# Mutating a minibinder against a bacterial DUF559 protein

The starting design is a helical minibinder of 64 residues, and its target is a bacterial DUF559 domain-containing protein. All structures and outcomes here are computed predictions, unverified by experiment.

Target sequence: MSTERPRALRKNPTEAERSLWKHLRLRQLEGEKLRRQQPLGRYVVDFVCLEKRLIVELDGGQHAEQVASDAERTAWLESQGFRVVRFWNHHVLNDIEAVKEAIRDALLRR

Starting binder: MDEKEALKILKKAGKDPEKVGKAMAEYAKKKGAKASEFFRYAHKLYPYKELVPMYAVFRKYLAQ

A model of the two together, with the target as the first chain:
Amino acid sequence: MSTERPRALRKNPTEAERSLWKHLRLRQLEGEKLRRQQPLGRYVVDFVCLEKRLIVELDGGQHAEQVASDAERTAWLESQGFRVVRFWNHHVLNDIEAVKEAIRDALLRR
Amino acid sequence: MDEKEALKILKKAGKDPEKVGKAMAEYAKKKGAKASEFFRYAHKLYPYKELVPMYAVFRKYLAQ
């Protein structure tokens, strides 16, 4: 059975997602509007800045199957004009400032 | 920082966050570079998720 993640029902925010959102919401990072849990095609992305076409995804998985699925997901999102950057959940939880700086860099680059 | 020198340092240090962060911090201090300049060159070699621990070490040594 080839299943993409069920759209909305897999959307319980992780601790890492809640933590990062506290720093992204309300245009806190470079004045950019980020949206949470945005549907794009058949995917729901963790965070996206539509104006900069930047998607930020958090990853807690270690499975090989997820690596291949992530590559297909990323290729499709990139074909739609988006850049996708990924961070480990434990980095968000353990060093939020480094993750914020990485996202800031990605937002400032065109 | 000079791009060719920065990339040479990053390639020589490999993927060990301690080696990368320390070497880049020493170079950045010599050039008077800001912490934000780390990503300008490093993102060309590694995905951002791999750079996070390297940047954390870099920031620590840059502040010394």
């Amino acid at each position: 059975m080839s299943t993409e993640r069920p759209r909305a029902l897999r959307k319980n925010p992780t601790e890492a997602e809640r933590s990062l959102w506290k720093h992204l919401r309300l245009r806190q990072l470079e004045g950019e509007k980020l949206r949470r849990q945005q549907p794009l095609g058949r995917y729901v992305v963790d965070f996206v800045c539509l104006e900069k076409r930047l998607i930020v995804e958090l990853d807690g998985g270690q499975h090989a199957e997820q690596v291949a699925s992530d590559a297909e997901r990323t290729a499709w999102l990139e074909s739609q004009g988006f850049r996708v950057v990924r961070f480990w959940n434990h980095h968000v939880l353990n060093d939020i400032e480094a993750v914020k700086e990485a996202i800031r860099d990605a937002l400032l680059r065109r | 920082m000079d791009e060719k020198e920065a990339l040479k340092i990053l390639k020589k240090a490999g993927k060990d966050p301690e080696k990368v962060g320390k070497a880049m911090a020493e170079y950045a201090k010599k050039k008077g570079a800001k912490a934000s300049e780390f990503f300008r060159y490093a993102h060309k070699l590694y995905p951002y998720k791999e750079l996070v621990p390297m940047y954390a070490v870099f920031r620590k040594y840059l502040a010394q």

The binder rests on the target mainly through helix 4. Its Tyr48 lies between a target strand and helix, while its Lys49 reaches the target's Asp59. Binder residues Val52 and Pro53 meet the target's His91, with the binder's Tyr55 and Arg59 continuing the interface. Helix 3 adds Phe39 and His43. Each variant below is made from, and compared with, the best design so far, called the template.

1. If p.Tyr48Gln were made, binding would probably be severely compromised. The binder's tyrosine spans target residues Val85, Phe87, Ala102, Asp105 and Ala106, and hydrogen bonds to Asp105 and Arg109. Glutamine keeps only the strand contacts, Val85 and Phe87, so the likely cost is losing hold of the target helix.

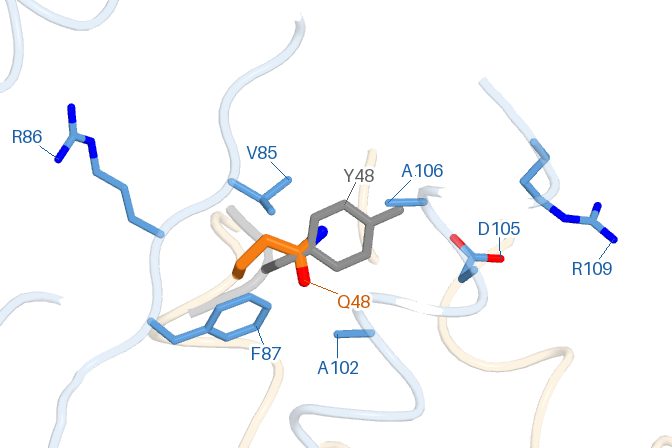
The p.Tyr48Gln site near target Val85, Phe87 and Asp105, with the old side chain gray, the new one orange and target residues blue. The close-ups each come from a single predicted structure, whose polar contacts are dashed; the discussion ignores those that don't recur across predictions.

2. Within the binder, p.Tyr48Phe sharply decreases predicted affinity. The ring still meets target Val85, Phe87 and Ala102, but both hydrogen bonds go, along with packing against Asp105 and Ala106. Since only a hydroxyl is removed, that group appears to help seat the ring.

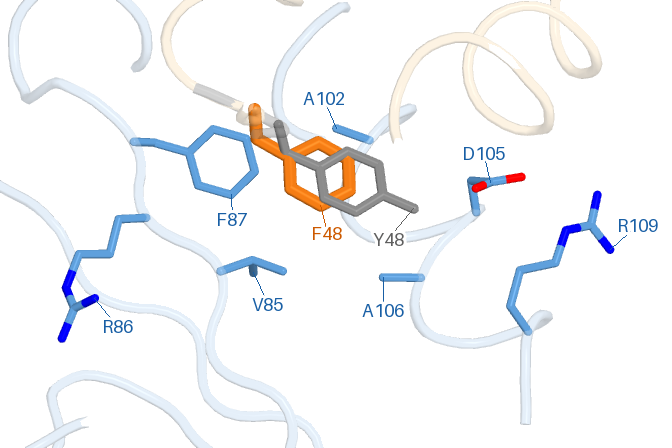
The p.Tyr48Phe site with target Phe87, Ala102, Asp105 and Arg109.

3. The p.Tyr55Arg variant is predicted to bind far worse. Arginine keeps this helix 4 position against target Ala98 and Glu101 and adds a salt bridge to Glu101, while binder Val52 loses target Val99. The charge pair seems a poor exchange for a broad aromatic face.

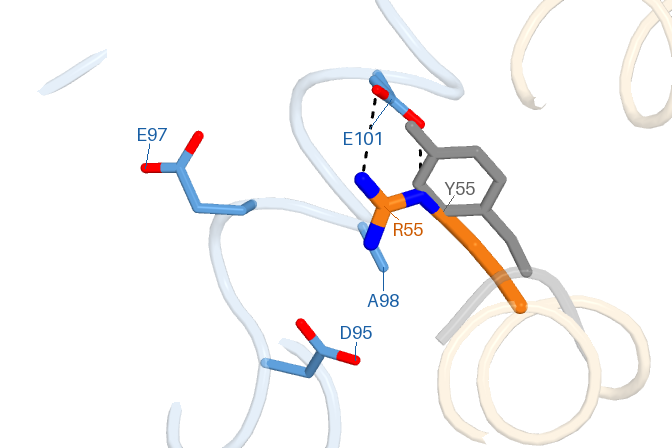
The p.Tyr55Arg site beside target Ala98 and Glu101.

4. Introduced into the template, p.Lys49Arg produces a predicted gain in binding and is carried forward. Both residues form a salt bridge with target Asp59 and lie against Arg86, Phe87 and Trp88, though a backbone hydrogen bond to Arg86 disappears. Arginine's flat, charged tip may fit better, but the contacts alone do not explain the gain.

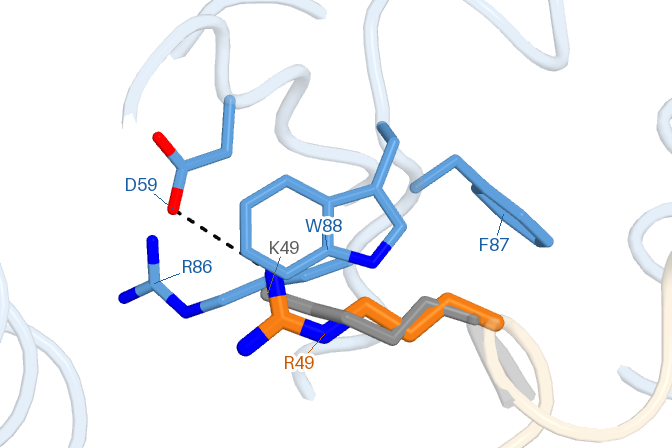
The p.Lys49Arg site among target Asp59, Arg86, Phe87 and Trp88.

5. Making p.Phe39Arg would probably weaken binding greatly. On helix 3, phenylalanine covers target Glu101, Ala102 and Asp105. Arginine trades that packing for salt bridges to both acids, and binder Tyr48 loses its hydrogen bond to target Asp105. Although acidic, this patch apparently prefers a nonpolar cover.

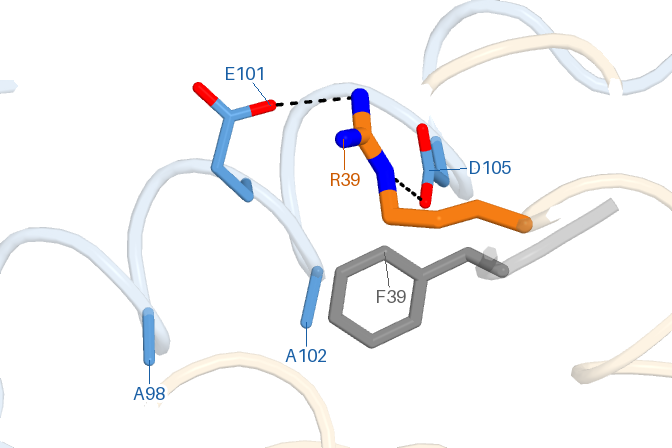
The p.Phe39Arg site facing target Glu101, Ala102 and Asp105.

6. In the binder that now carries Arg49, p.Tyr48Phe again lowers predicted affinity steeply. The model cannot place this variant reliably, so its contacts are unknown. Phenylalanine does, however, lack the hydroxyl that lets the template's tyrosine hydrogen bond to target Asp105.

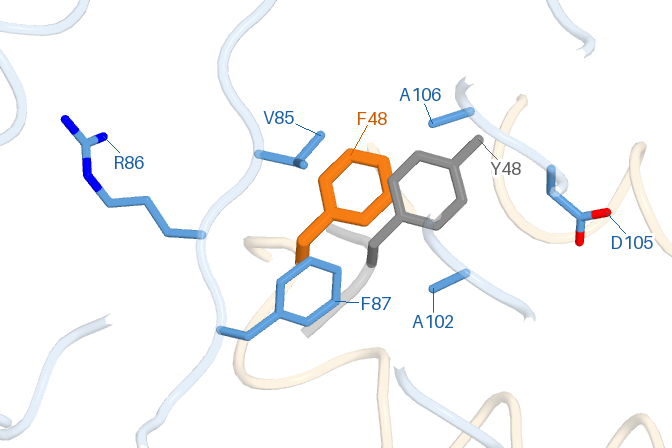
The p.Tyr48Phe site with target Val85, Phe87 and Asp105.

7. The p.Pro53Ile variant is expected to bind much less well. The binder's proline sits against target His91, whereas isoleucine yields no dependable bound structure. Proline's compact ring or its constraint on the helix 4 backbone may matter.

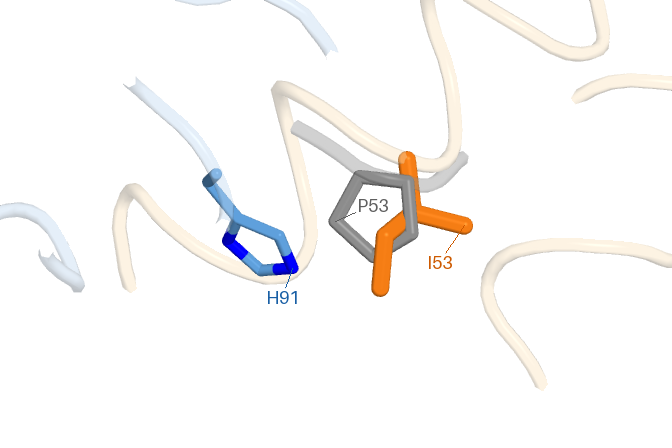
The p.Pro53Ile variant laid onto the template's pose, beside target His91.

8. Added to the template, p.Ala56Lys causes a large predicted loss in binding. Alanine on helix 4 only grazes target Asp95. Lysine forms a salt bridge with it, and binder Val52 loses target Val99. The bridge may not repay the cost of immobilizing lysine, particularly as binder Arg59 already pairs with that acid.

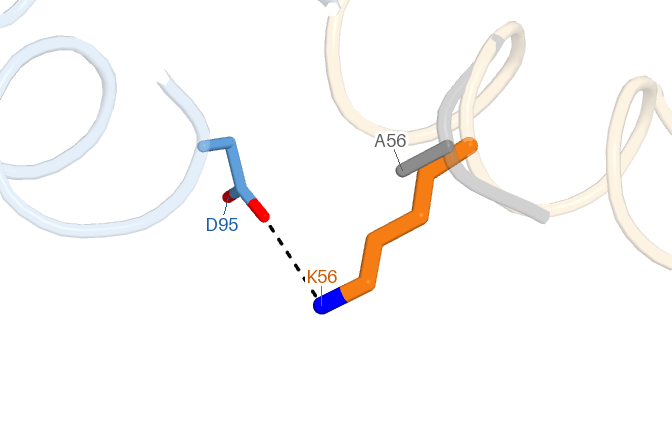
The p.Ala56Lys site next to target Asp95.

9. With p.Arg40Leu, binding would probably be about the same, and the template stands. This helix 3 arginine hardly reaches target Asp105, and leucine merely brushes Asp105 and Arg109. The position seems too peripheral for the swap to matter.

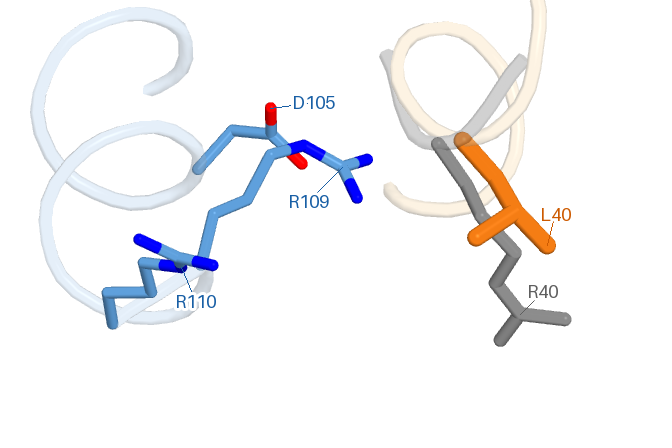
The p.Arg40Leu site near target Asp105, Arg109 and Arg110.

10. Within the binder, p.Ala56Ile increases predicted affinity and joins Arg49 in the template. Where alanine made little contact, isoleucine settles against target Asp95 and Ala98, suggesting that nonpolar bulk suits this spot. Binder Val52 loses target Val99 here too, so that loss alone is unlikely to explain the lysine result.

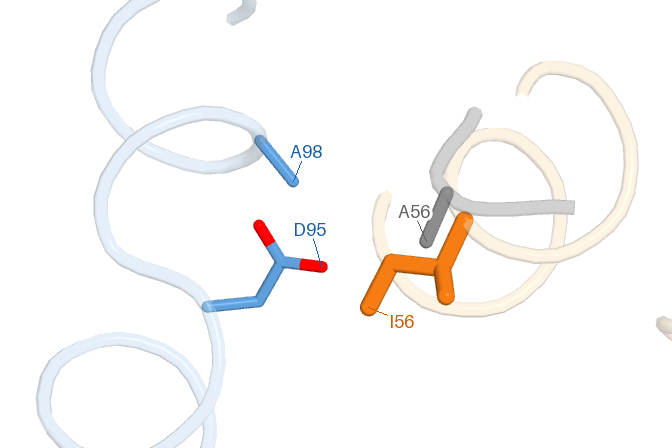
The p.Ala56Ile site with target Asp95 and Ala98.

11. The p.Ser36Lys variant is predicted to bind about as well and is not kept. Serine and lysine both sit on helix 3 at the fringe of target Glu101. No salt bridge forms, so the nearby opposite charge apparently adds little.

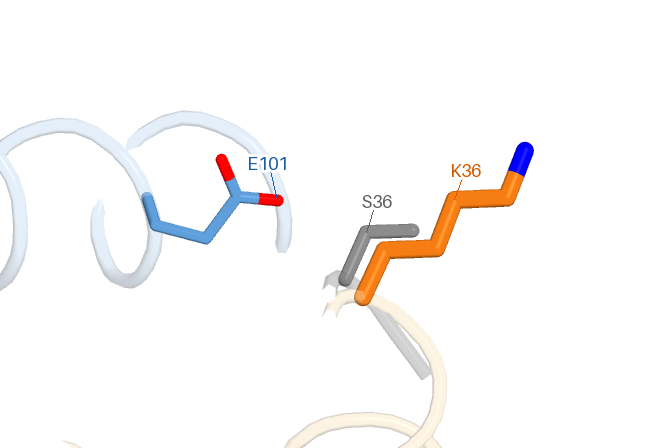
The p.Ser36Lys site near target Glu101.

12. Placed in the template, p.Arg49Thr brings a steep drop in predicted binding. Threonine touches target Phe87 and Trp88 but gives up the Asp59 salt bridge and the Arg86 contact. Binder Tyr48 and Ile56 also lose some packing. Length and positive charge both plausibly count here.

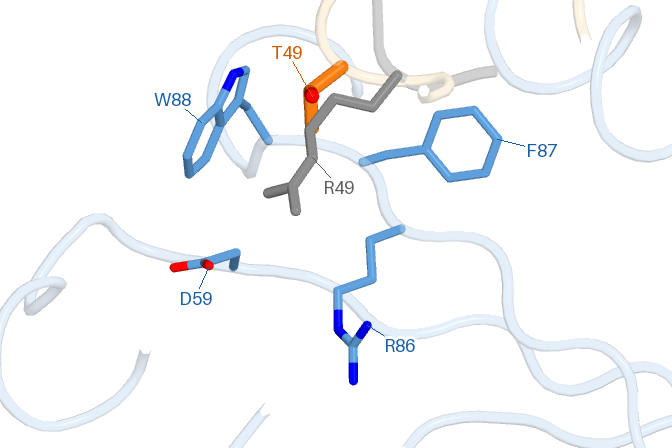
The p.Arg49Thr site among target Asp59, Arg86, Phe87 and Trp88.

13. If p.His43Glu were introduced, binding would likely suffer badly. Histidine on helix 3 leans on target Arg109. Glutamate forms salt bridges with target Arg83 and Arg109, but also brings its negative charge close to Asp105. That repulsion may outweigh the bridges, especially as binder Tyr48 loses its hold on target Asp105 and Ala106.

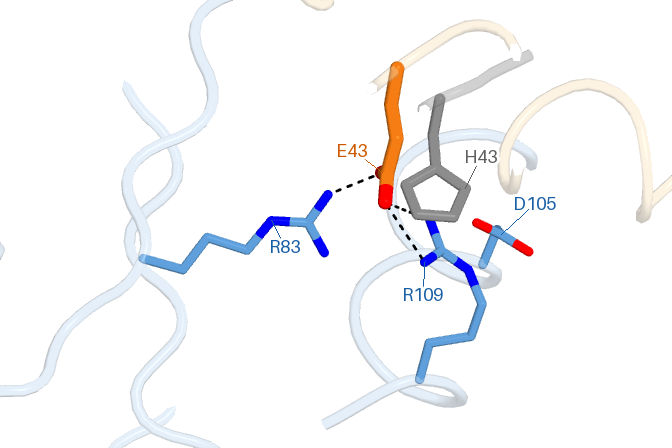
The p.His43Glu site with target Arg83, Asp105 and Arg109.

14. The binder mutation p.Arg59Glu greatly reduces computed affinity. Arginine on helix 4 forms a salt bridge with target Asp95, and glutamate would put like charges together. Repulsion is a reasonable inference, though the variant's placement is too uncertain to confirm it.

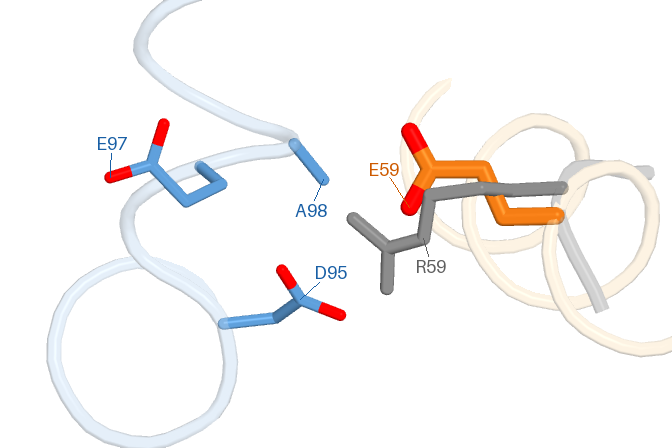
The p.Arg59Glu variant laid onto the template's pose, near target Asp95, Glu97 and Ala98.

15. The p.Tyr48Trp variant binds far worse in the model. Tryptophan contacts target Val85 and Arg86 but abandons Phe87, Ala102, Ala106 and Asp105, including the hydrogen bond. The larger ring seems unable to fill tyrosine's place between strand and helix.

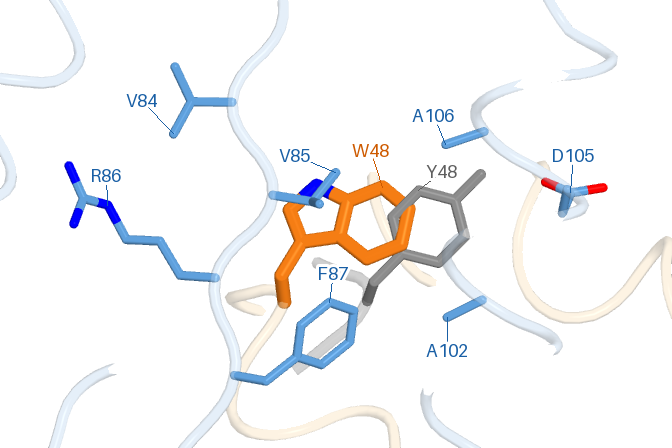
The p.Tyr48Trp site with target Val85, Arg86, Phe87 and Asp105.

16. Introduced into the template, p.Phe39Leu produces a predicted loss in binding. Leucine retains target Glu101 and Asp105 but misses Ala102. Partial nonpolar coverage could explain why the setback is milder than with arginine.

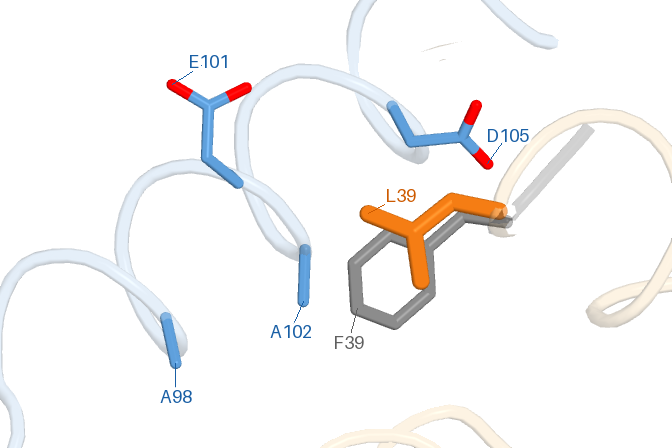
The p.Phe39Leu site facing target Glu101, Ala102 and Asp105.

17. Making p.Val52His would probably compromise binding severely. The binder's valine nestles against target Phe87 and His91 in the middle of the interface. No trustworthy complex emerges with histidine, which may be too bulky and polar for the space.

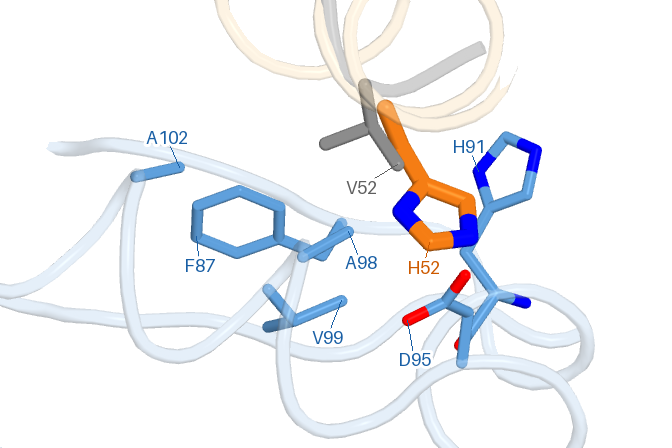
The p.Val52His variant laid onto the template's pose, near target Phe87, His91 and Val99.

18. Within the binder, p.Val52Lys sharply decreases expected affinity. Again there is no reliable structure to inspect. Replacing valine against target Phe87 and His91 would presumably push a long, charged side chain into a sheltered site.

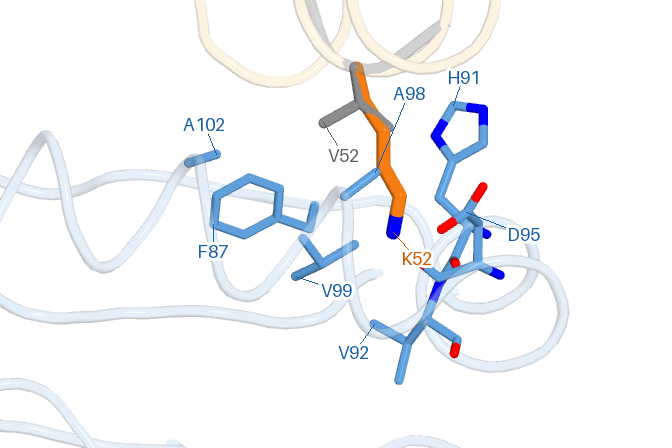
The p.Val52Lys variant laid onto the template's pose, near target Phe87, His91 and Asp95.

The best design combines p.Lys49Arg and p.Ala56Ile. It is predicted to bind far better than the starting design, and its interface is modelled with confidence.

Final binder: MDEKEALKILKKAGKDPEKVGKAMAEYAKKKGAKASEFFRYAHKLYPYRELVPMYIVFRKYLAQ

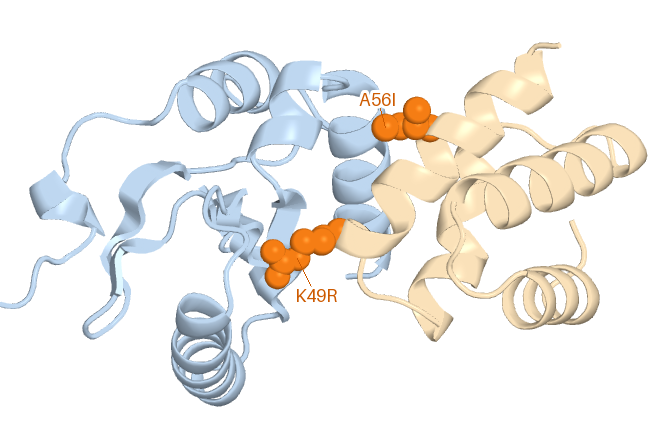
The final complex, with the target pale blue, the binder pale orange and side chains that differ from the start as orange spheres.

Against this target, the predictions favor a binder anchored by helix 4. They call for tyrosine at position 48, spanning the target's strand and helix and hydrogen bonding to its Asp105, and for arginines at 49 and 59 to pair with target Asp59 and Asp95. On the binder, they also favor compact Val52 and Pro53, aromatic Phe39 and Tyr55, nonpolar bulk at 56 and histidine over glutamate at 43. Peripheral positions 36 and 40 tolerate the mutations tried.

The predictions argue against removing the binder's Tyr48 hydroxyl or enlarging its ring, putting large polar residues at 52, and giving up positive charge at 49 or 59. They also discourage adding a charge simply because the target offers a partner: new salt bridges form at binder positions 39, 43, 55 and 56, yet each of those variants is predicted to bind far worse.